User: Which surface of the target does this minibinder cover?

The target is a BolA family transcriptional regulator from Coxiellaceae: MLSFQKNRVMQIRKRLTEVFHPEKLIVLDESSHHINHVNEKKGHFSISITAEVFKNKDLVDCHRMVYDALHDLIKTDIHALSIRVKAS

The starting binder is: QNPSSSVRVSLYDENGNLLRGFELDPEGMLSLKVDAGDPFMFEWLSRIQKKYPGIPLADAFIEQPEAVKKVAKELKFPYARLEIERLN

This is the structural model for those sequences.
Amino acid sequence: MLSFQKNRVMQIRKRLTEVFHPEKLIVLDESSHHINHVNEKKGHFSISITAEVFKNKDLVDCHRMVYDALHDLIKTDIHALSIRVKAS
Amino acid sequence: QNPSSSVRVSLYDENGNLLRGFELDPEGMLSLKVDAGDPFMFEWLSRIQKKYPGIPLADAFIEQPEAVKKVAKELKFPYARLEIERLN
């Protein structure tokens, strides 16, 4: 059963795919570290996205675009994001 | 060309609480701890990027700390202390 991944990671993947049509997209739930699970802080995600739409854009603009695409998901359960943006 | 360094940027209030924390690398990765809808950070970074368009954004923070601080003050973000740390 992949309900954990099916929830937030799949929502993020679906949204970023729809908006950016990326050539590469990796989304990881970083709370899978094998340190103490006493901290129930969910919502740290790592995103690596490569898309043609990022060509010839400033770094800040690209990150703003990714944030805007996720804005409603960010409101609920995302505490930290690590985003790598690359142009195709 | 010589490798540029990553930078960690931290803004604190008068009591030493972290208000904003993020890391920049020179190749386009932004790692940040976020609350949803953080318009200060993106506007701050955008203005710095536009002011120093010929260098990586991380290098602007390292090499132009007074200009970086001035922009944060112009945006009226209420911080007491800004730290800029070069990472190897």
């Amino acid at each position: 059963m992949l309900s954990f991944q099916k929830n937030r990671v799949m929502q993020i993947r679906k949204r970023l795919t729809e908006v950016f049509h990326p050539e590469k997209l990796i989304v990881l739930d970083e709370s899978s570290h094998h340190i103490n699970h006493v901290n129930e802080k969910k919502g740290h995600f790592s995103i690596s996205i490569t898309a043609e739409v990022f060509k010839n854009k400033d770094l800040v603009d690209c990150h703003r675009m990714v944030y805007d695409a996720l804005h409603d998901l960010i409101k609920t359960d995302i505490h930290a994001l690590s985003i790598r943006v690359k142009a195709s | 060309q010589n490798p540029s360094s990553s930078v960690r940027v931290s803004l604190y209030d008068e009591n030493g609480n972290l208000l904003r924390g993020f890391e920049l690398d020179p190749e386009g990765m932004l790692s940040l701890k976020v609350d949803a809808g953080d318009p200060f950070m993106f506007e701050w970074l955008s203005r710095i990027q536009k002011k120093y368009p010929g260098i990586p954004l991380a290098d602007a923070f390292i090499e132009q700390p007074e200009a970086v601080k001035k922009v944060a003050k112009e945006l009226k973000f209420p911080y007491a202390r800004l730290e800029i740390e070069r990472l190897n």

Expert: It covers a helix and the neighboring strand edge. The binder's third strand pairs with target Leu81 and Ile83, while its first helix lies against target Val60, His63, Arg64 and Tyr67. All structures and outcomes here are computed predictions, plausible but untested by experiment.

User: The first round changes binder Leu45 to Phe, where the first helix touches target Val60. What happens?

Expert: The variant is predicted to bind more weakly. Phenylalanine still meets Val60, but binder Gln49 loses its hydrogen bond to the target Leu59 backbone, perhaps displaced by the ring. The starting design remains the current lead.

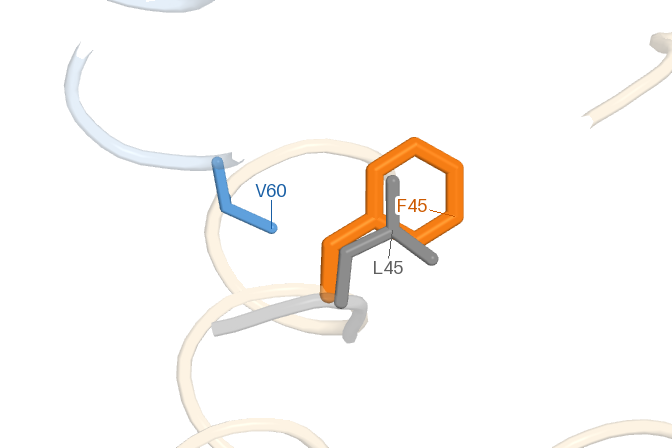
Leu45 to Phe near target Val60, with the old side chain gray, the new one orange and target residues blue. Throughout, dashed lines are the polar contacts of just the one model drawn; the text counts only contacts that most of the models share.

User: What about binder Met29 to Lys? It lies on the third strand, against target Arg84.

Expert: Predicted binding is tighter, making this the current lead. Lysine keeps that contact despite sharing arginine's charge, so the contacts do not explain the gain.

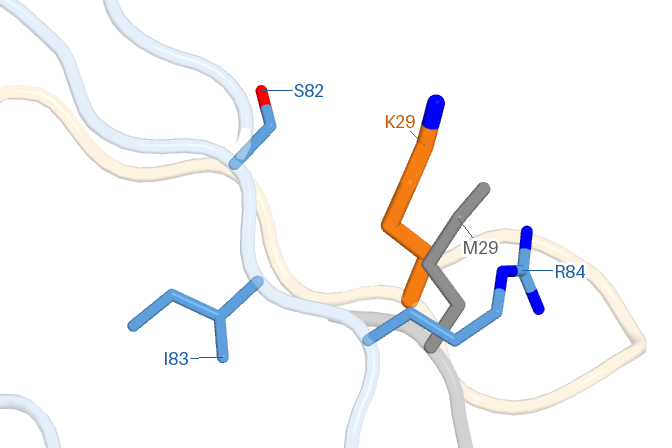
Met29 to Lys beside target Ser82, Ile83 and Arg84.

User: Next come binder Val34 to Pro and Glu43 to Asp. The loop valine touches target Tyr67, Ile74 and His79 through Leu81, with a backbone bond to His79. The helical glutamate grazes target Arg64.

Expert: The pair is predicted to bind more tightly, and both carry forward. Proline gives up the backbone bond but touches Ile74 and His79, while aspartate forms a salt bridge with Arg64. Loop stiffening or charge pairing could be responsible.

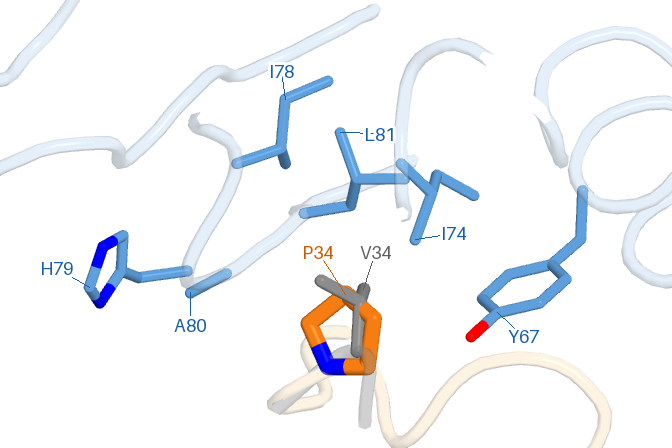
Val34 to Pro near target Tyr67, Ile74 and Ile78 through Leu81.

User: And binder Gly28 to Glu with Leu45 to Phe? The strand glycine's backbone bonds to target His63, and the leucine meets target Val60.

Expert: Expected binding is far weaker, with no reliable placement on the target. Phe45 was already unfavorable alone, and glutamate may add crowding.

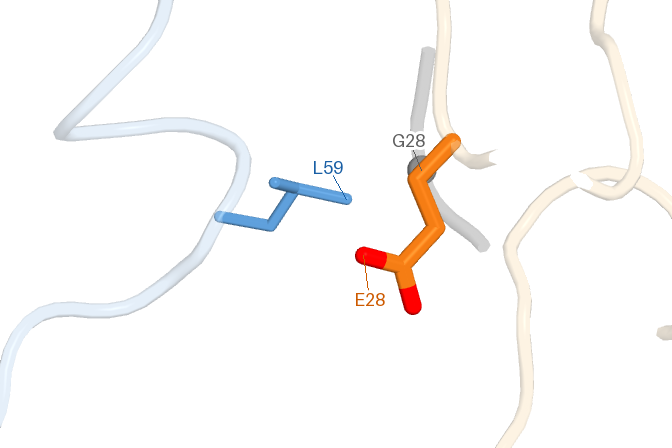
Gly28 to Glu near target Leu59.

User: How do binder Leu32 to Met and Asp35 to Leu fare? The strand leucine touches target Tyr67 and pairs with the target Leu81 backbone, while the loop aspartate brushes Tyr67.

Expert: They are predicted to bind more tightly and join the current lead. Methionine keeps both interactions, Leu35 has no lasting contact, and binder Pro34 shifts from target His79 to Leu81. Nonpolar packing may improve, though neither substitution is isolated.

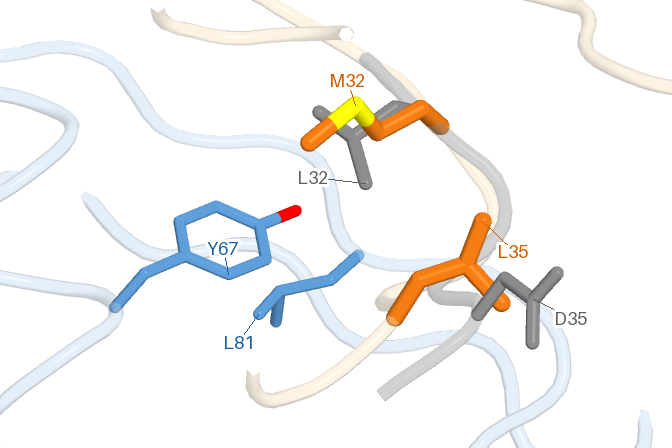
Leu32 to Met and Asp35 to Leu, with target Tyr67 and Leu81.

User: Consider binder Glu27 to Asp, Lys33 to Pro and Gln49 to Glu. In the loops, Glu27 forms a salt bridge with target Arg84 and Lys33 touches target His79. Helical Gln49 touches target Asp58 and Val60, hydrogen-bonding to Asp58 and the Leu59 and Val60 backbone.

Expert: The prediction is weaker binding. Asp27 keeps the bridge, Pro33's backbone bonds to target Tyr67, and Glu49 keeps the backbone bonds but faces Asp58's like charge. Binder Asp25 loses its Arg84 bridge and binder Pro34 leaves target Leu81, either of which may contribute.

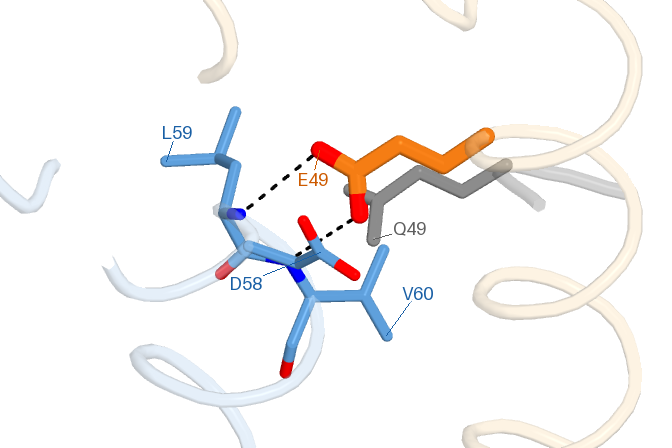
Gln49 to Glu beside target Asp58, Leu59 and Val60.

User: What of binder Phe42 to Gln with Gln49 to Trp? Helical Phe42 touches target Val60, His63, Arg64 and Tyr67, and Gln49 makes the bonds just described.

Expert: This is predicted to bind far more weakly, without a dependable docked position. Losing the broad aromatic contact, burdening a polar site with tryptophan, or both could explain it.

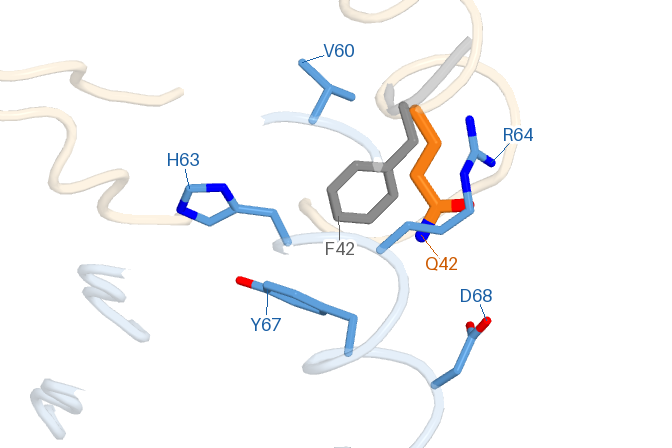
Phe42 to Gln, overlaid on the earlier pose, with target Val60, His63, Arg64, Tyr67 and Asp68.

User: And binder Phe42 to Asp with Leu57 to Tyr? Leu57, on the second helix, skims target Val60.

Expert: Predicted binding is again far weaker, and the arrangement is uncertain. A small charged group probably cannot replace the ring, although tyrosine may contribute too.

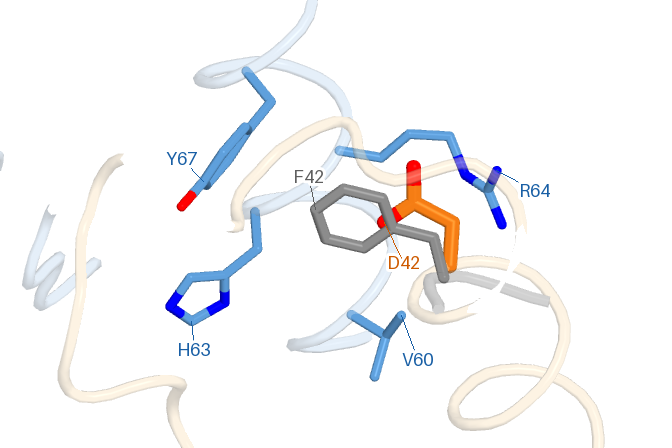
Phe42 to Asp, overlaid on the earlier pose, with target Val60, His63, Arg64 and Tyr67.

User: Now take binder Gly28 to Met, Ser31 to Phe and Pro34 to Ser. Gly28 grazes target Leu59, His63 and Ile83, strand residue Ser31 hydrogen-bonds to target Ser82, and Pro34 touches target Tyr67, Ile74, Ile78 and Leu81.

Expert: The trio is expected to bind far more weakly. Met28 meets Leu59 and His63, and Phe31 meets target His44, Ala80 and Ser82, but Ser34 only brushes target His79. The Ser82 hydrogen bond and binder contacts with target Arg84 disappear, suggesting a displaced strand.

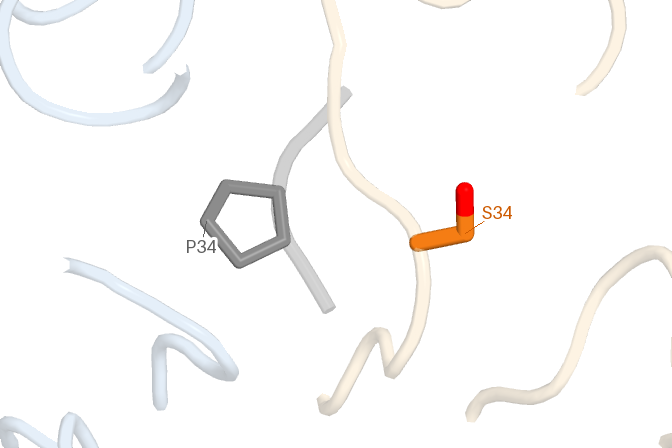
Pro34 to Ser, with the old binder overlaid on the new pose and no target residue close enough to draw.

User: What about binder Leu35 to Ile, Met41 to Ile and Gln49 to Glu? Neither loop Leu35 nor helical Met41 consistently touches the target, while Gln49 bonds to target Asp58 and the Leu59 and Val60 backbone.

Expert: Tighter binding is predicted, and all three enter the current lead. The isoleucines make no lasting target contact. Glu49 keeps the backbone bonds and lies against Leu59, despite nearby Asp58. Its charge may suit the backbone NH groups at the helix's start, but it also appeared in a variant predicted to be weaker, so credit is unclear.

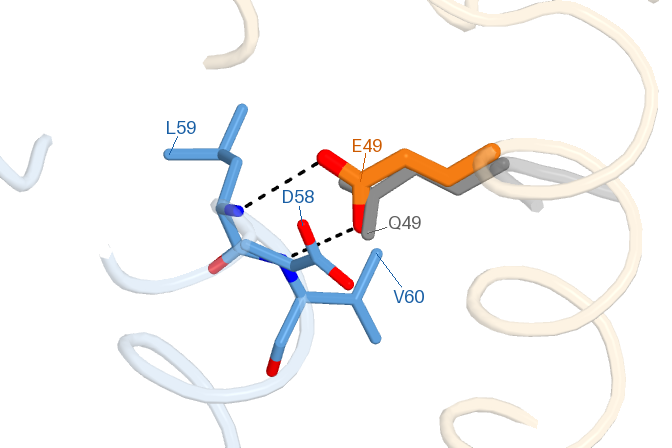
Gln49 to Glu with target Asp58, Leu59 and Val60.

User: Suppose binder Leu45 to Phe accompanies Leu57 to Arg. Leu45 rests against target Val60, which Leu57 skims.

Expert: Modelled binding is far weaker, with no trustworthy placement. Phe45 may crowd the site, and arginine brings charge near a nonpolar residue.

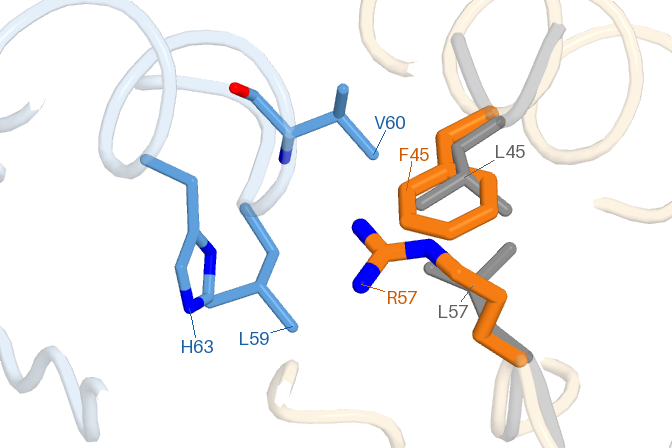
Leu45 to Phe and Leu57 to Arg, overlaid on the earlier pose, with target Leu59, Val60 and His63.

User: And binder Leu30 to Arg alone? This strand residue touches target His63 and pairs with the target Ile83 backbone.

Expert: It is predicted to bind far more weakly, and no convincing complex emerges. A long, charged side chain likely disrupts the packing that supports the strand pairing.

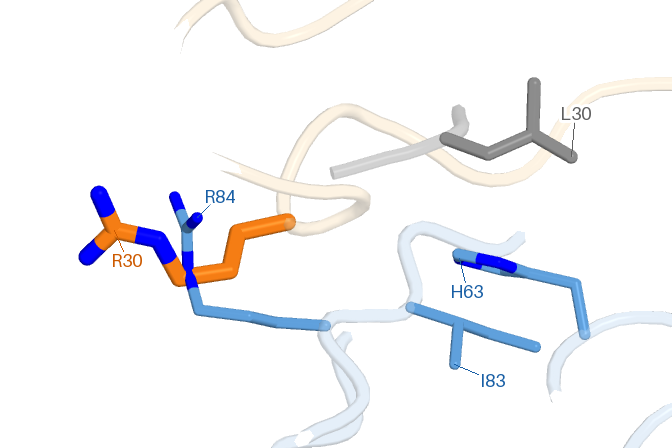
Leu30 to Arg, overlaid on the earlier pose, with target His63, Ile83 and Arg84.

User: How does binder Leu45 to Val fare against target Val60?

Expert: Far weaker binding is predicted. Valine still touches Val60, but binder Glu49 loses its packing there, binder Phe42 its backbone bond to target Arg64, and binder Pro34 its contact with target Leu81. Since phenylalanine also fares poorly, leucine's shape seems to seat the helix best.

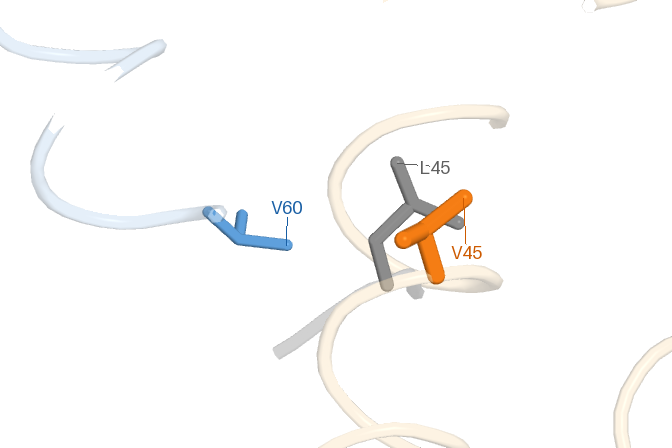
Leu45 to Val beside target Val60.

User: What does binder Pro34 to Ser do alone? Proline now touches target Tyr67, Ile74, Ile78, Ala80 and Leu81.

Expert: It weakens predicted binding. Serine hydrogen-bonds to the target Ile78 and His79 backbone, while binder Lys33 leaves His79. The new bonds apparently cannot repay the lost nonpolar contact.

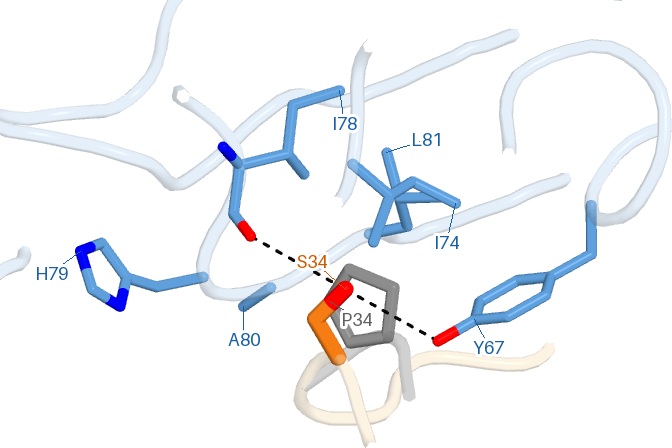
Pro34 to Ser near target Tyr67, Ile74 and Ile78 through Leu81.

User: And binder Lys33 to Arg with Pro34 to Leu? Lys33 touches target His79, beside proline's patch.

Expert: The pair is predicted to bind far more weakly. Arg33 grazes target His79 and Ala80, Leu34 touches and backbone-bonds to His79, and binder Ile35 takes over target Tyr67 and Ile74. Binder Phe42 leaves target Val60. The loop seems to rearrange, so nonpolar character alone may not replace proline.

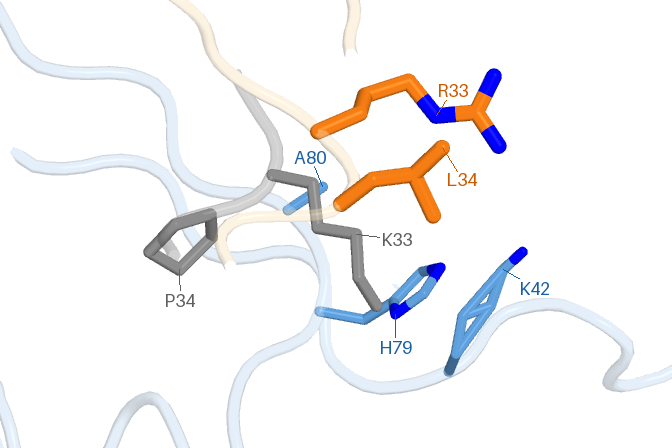
Pro34 to Leu and Lys33 to Arg, with the old binder overlaid on the new pose, near target Lys42, His79 and Ala80.

User: What about binder Pro39 to Arg and Asp43 to His, on the first helix? Pro39 brushes target Arg64, and Asp43 forms a salt bridge with it.

Expert: Expected binding is weaker. Arg39 gains a bridge to target Asp68 but presses against positive Arg64, His43 has no lasting contact, and binder Phe42 loses its backbone bond. The charges probably match Arg64 less well.

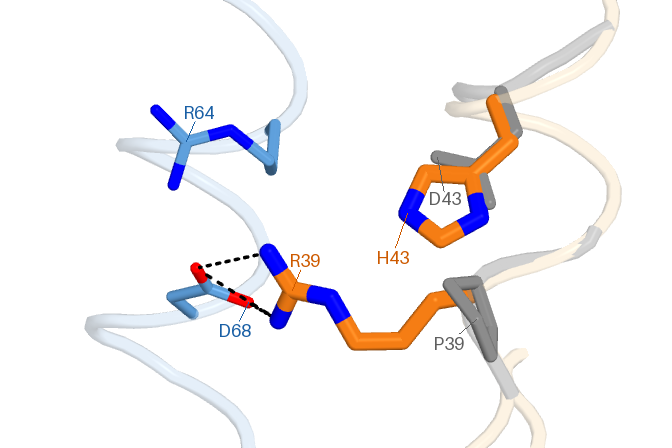
Pro39 to Arg and Asp43 to His near target Arg64 and Asp68.

User: And binder Pro39 to Asp with Lys50 to Ala? Pro39 brushes target Arg64, while helical Lys50 forms a salt bridge with target Asp58.

Expert: This is also predicted to bind more weakly. Neither replacement holds a target contact. The lost bridge is a plausible cause, though removing proline could matter too.

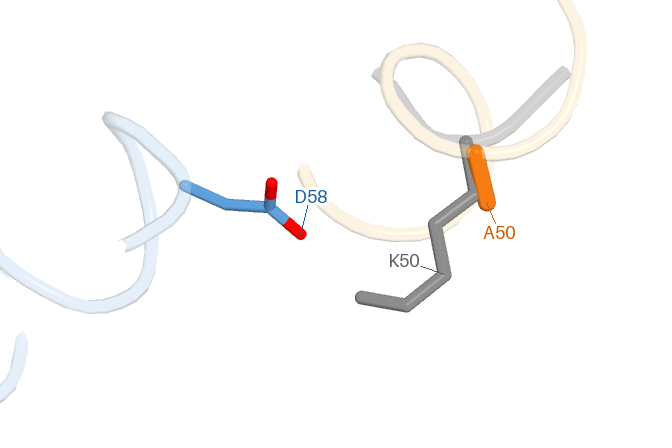
Lys50 to Ala near target Asp58.

User: What happens with binder Ser46 to Gly, where the first helix meets target Val60?

Expert: Predicted binding is about the same, so the current lead stays. Glycine only grazes Val60, suggesting that serine's contact adds little.

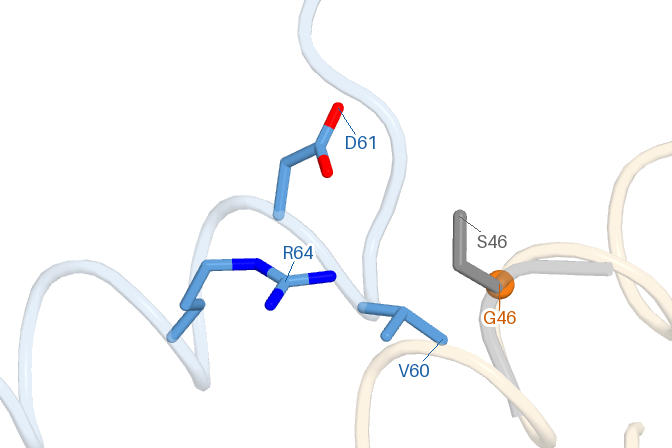
Ser46 to Gly near target Val60, Asp61 and Arg64.

User: Consider binder Lys29 to Leu, Ala36 to Lys and Phe42 to Glu. Lys29 lies against target Arg84, loop Ala36 skims target His71 and Lys75, and Phe42 spans the target helix from Val60 to Tyr67.

Expert: The combination is predicted to bind far more weakly, without a reliable placement. Losing Phe42 is a likely cause, though every replacement there comes with other substitutions.

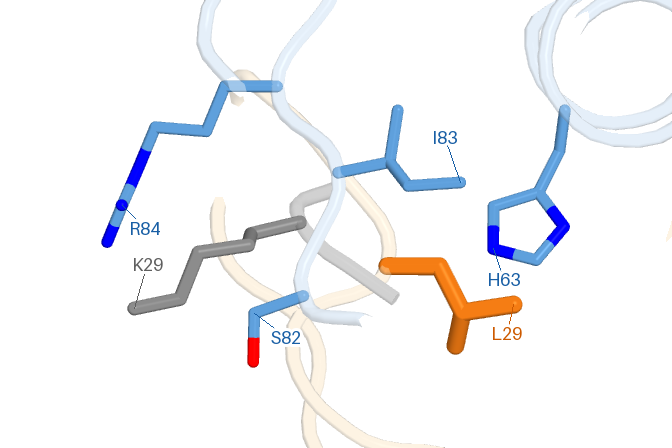
Lys29 to Leu near target His63, Ser82, Ile83 and Arg84.

User: Which design comes out best, and what does this target want?

Expert: The round ten design, predicted to bind far more tightly than the start, carries Lys29, Met32, Pro34, Ile35, Ile41, Asp43 and Glu49: QNPSSSVRVSLYDENGNLLRGFELDPEGKLSMKPIAGDPFIFDWLSRIEKKYPGIPLADAFIEQPEAVKKVAKELKFPYARLEIERLN

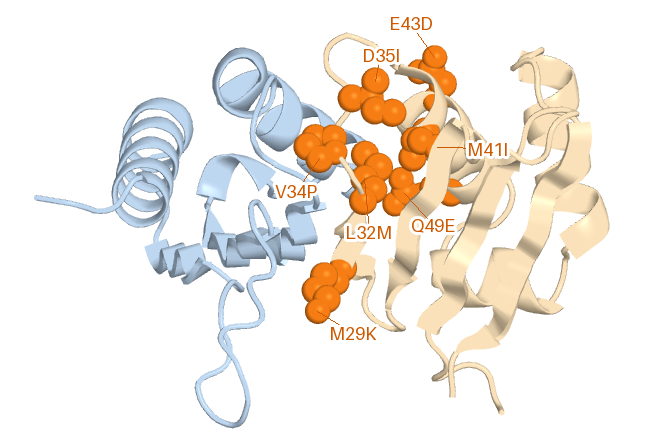
The final complex, with the target pale blue, the binder pale orange and side chains that differ from the start as orange spheres.

The predictions favor a binder strand paired with target Leu81 and Ile83, with nonpolar Leu30 against target His63, Met32 against target Tyr67, and small, polar Ser31 facing target Ser82. Binder Pro34 suits the nonpolar patch beside target Ile74. On the binder's helix, they favor aromatic Phe42 across the target helix, Leu45 against target Val60, and a hydrogen-bond acceptor at 49 for the target backbone.

Around that core, the favored design pairs binder Asp25, Asp43 and Lys50 with target Arg84, Arg64 and Asp58, respectively, and prefers lysine to methionine at binder position 29. The predictions argue against arginine at binder position 30, phenylalanine or valine at 45, and serine at 34. Less certainly, because other substitutions came along, they disfavor polar residues at 42 and large side chains at 28.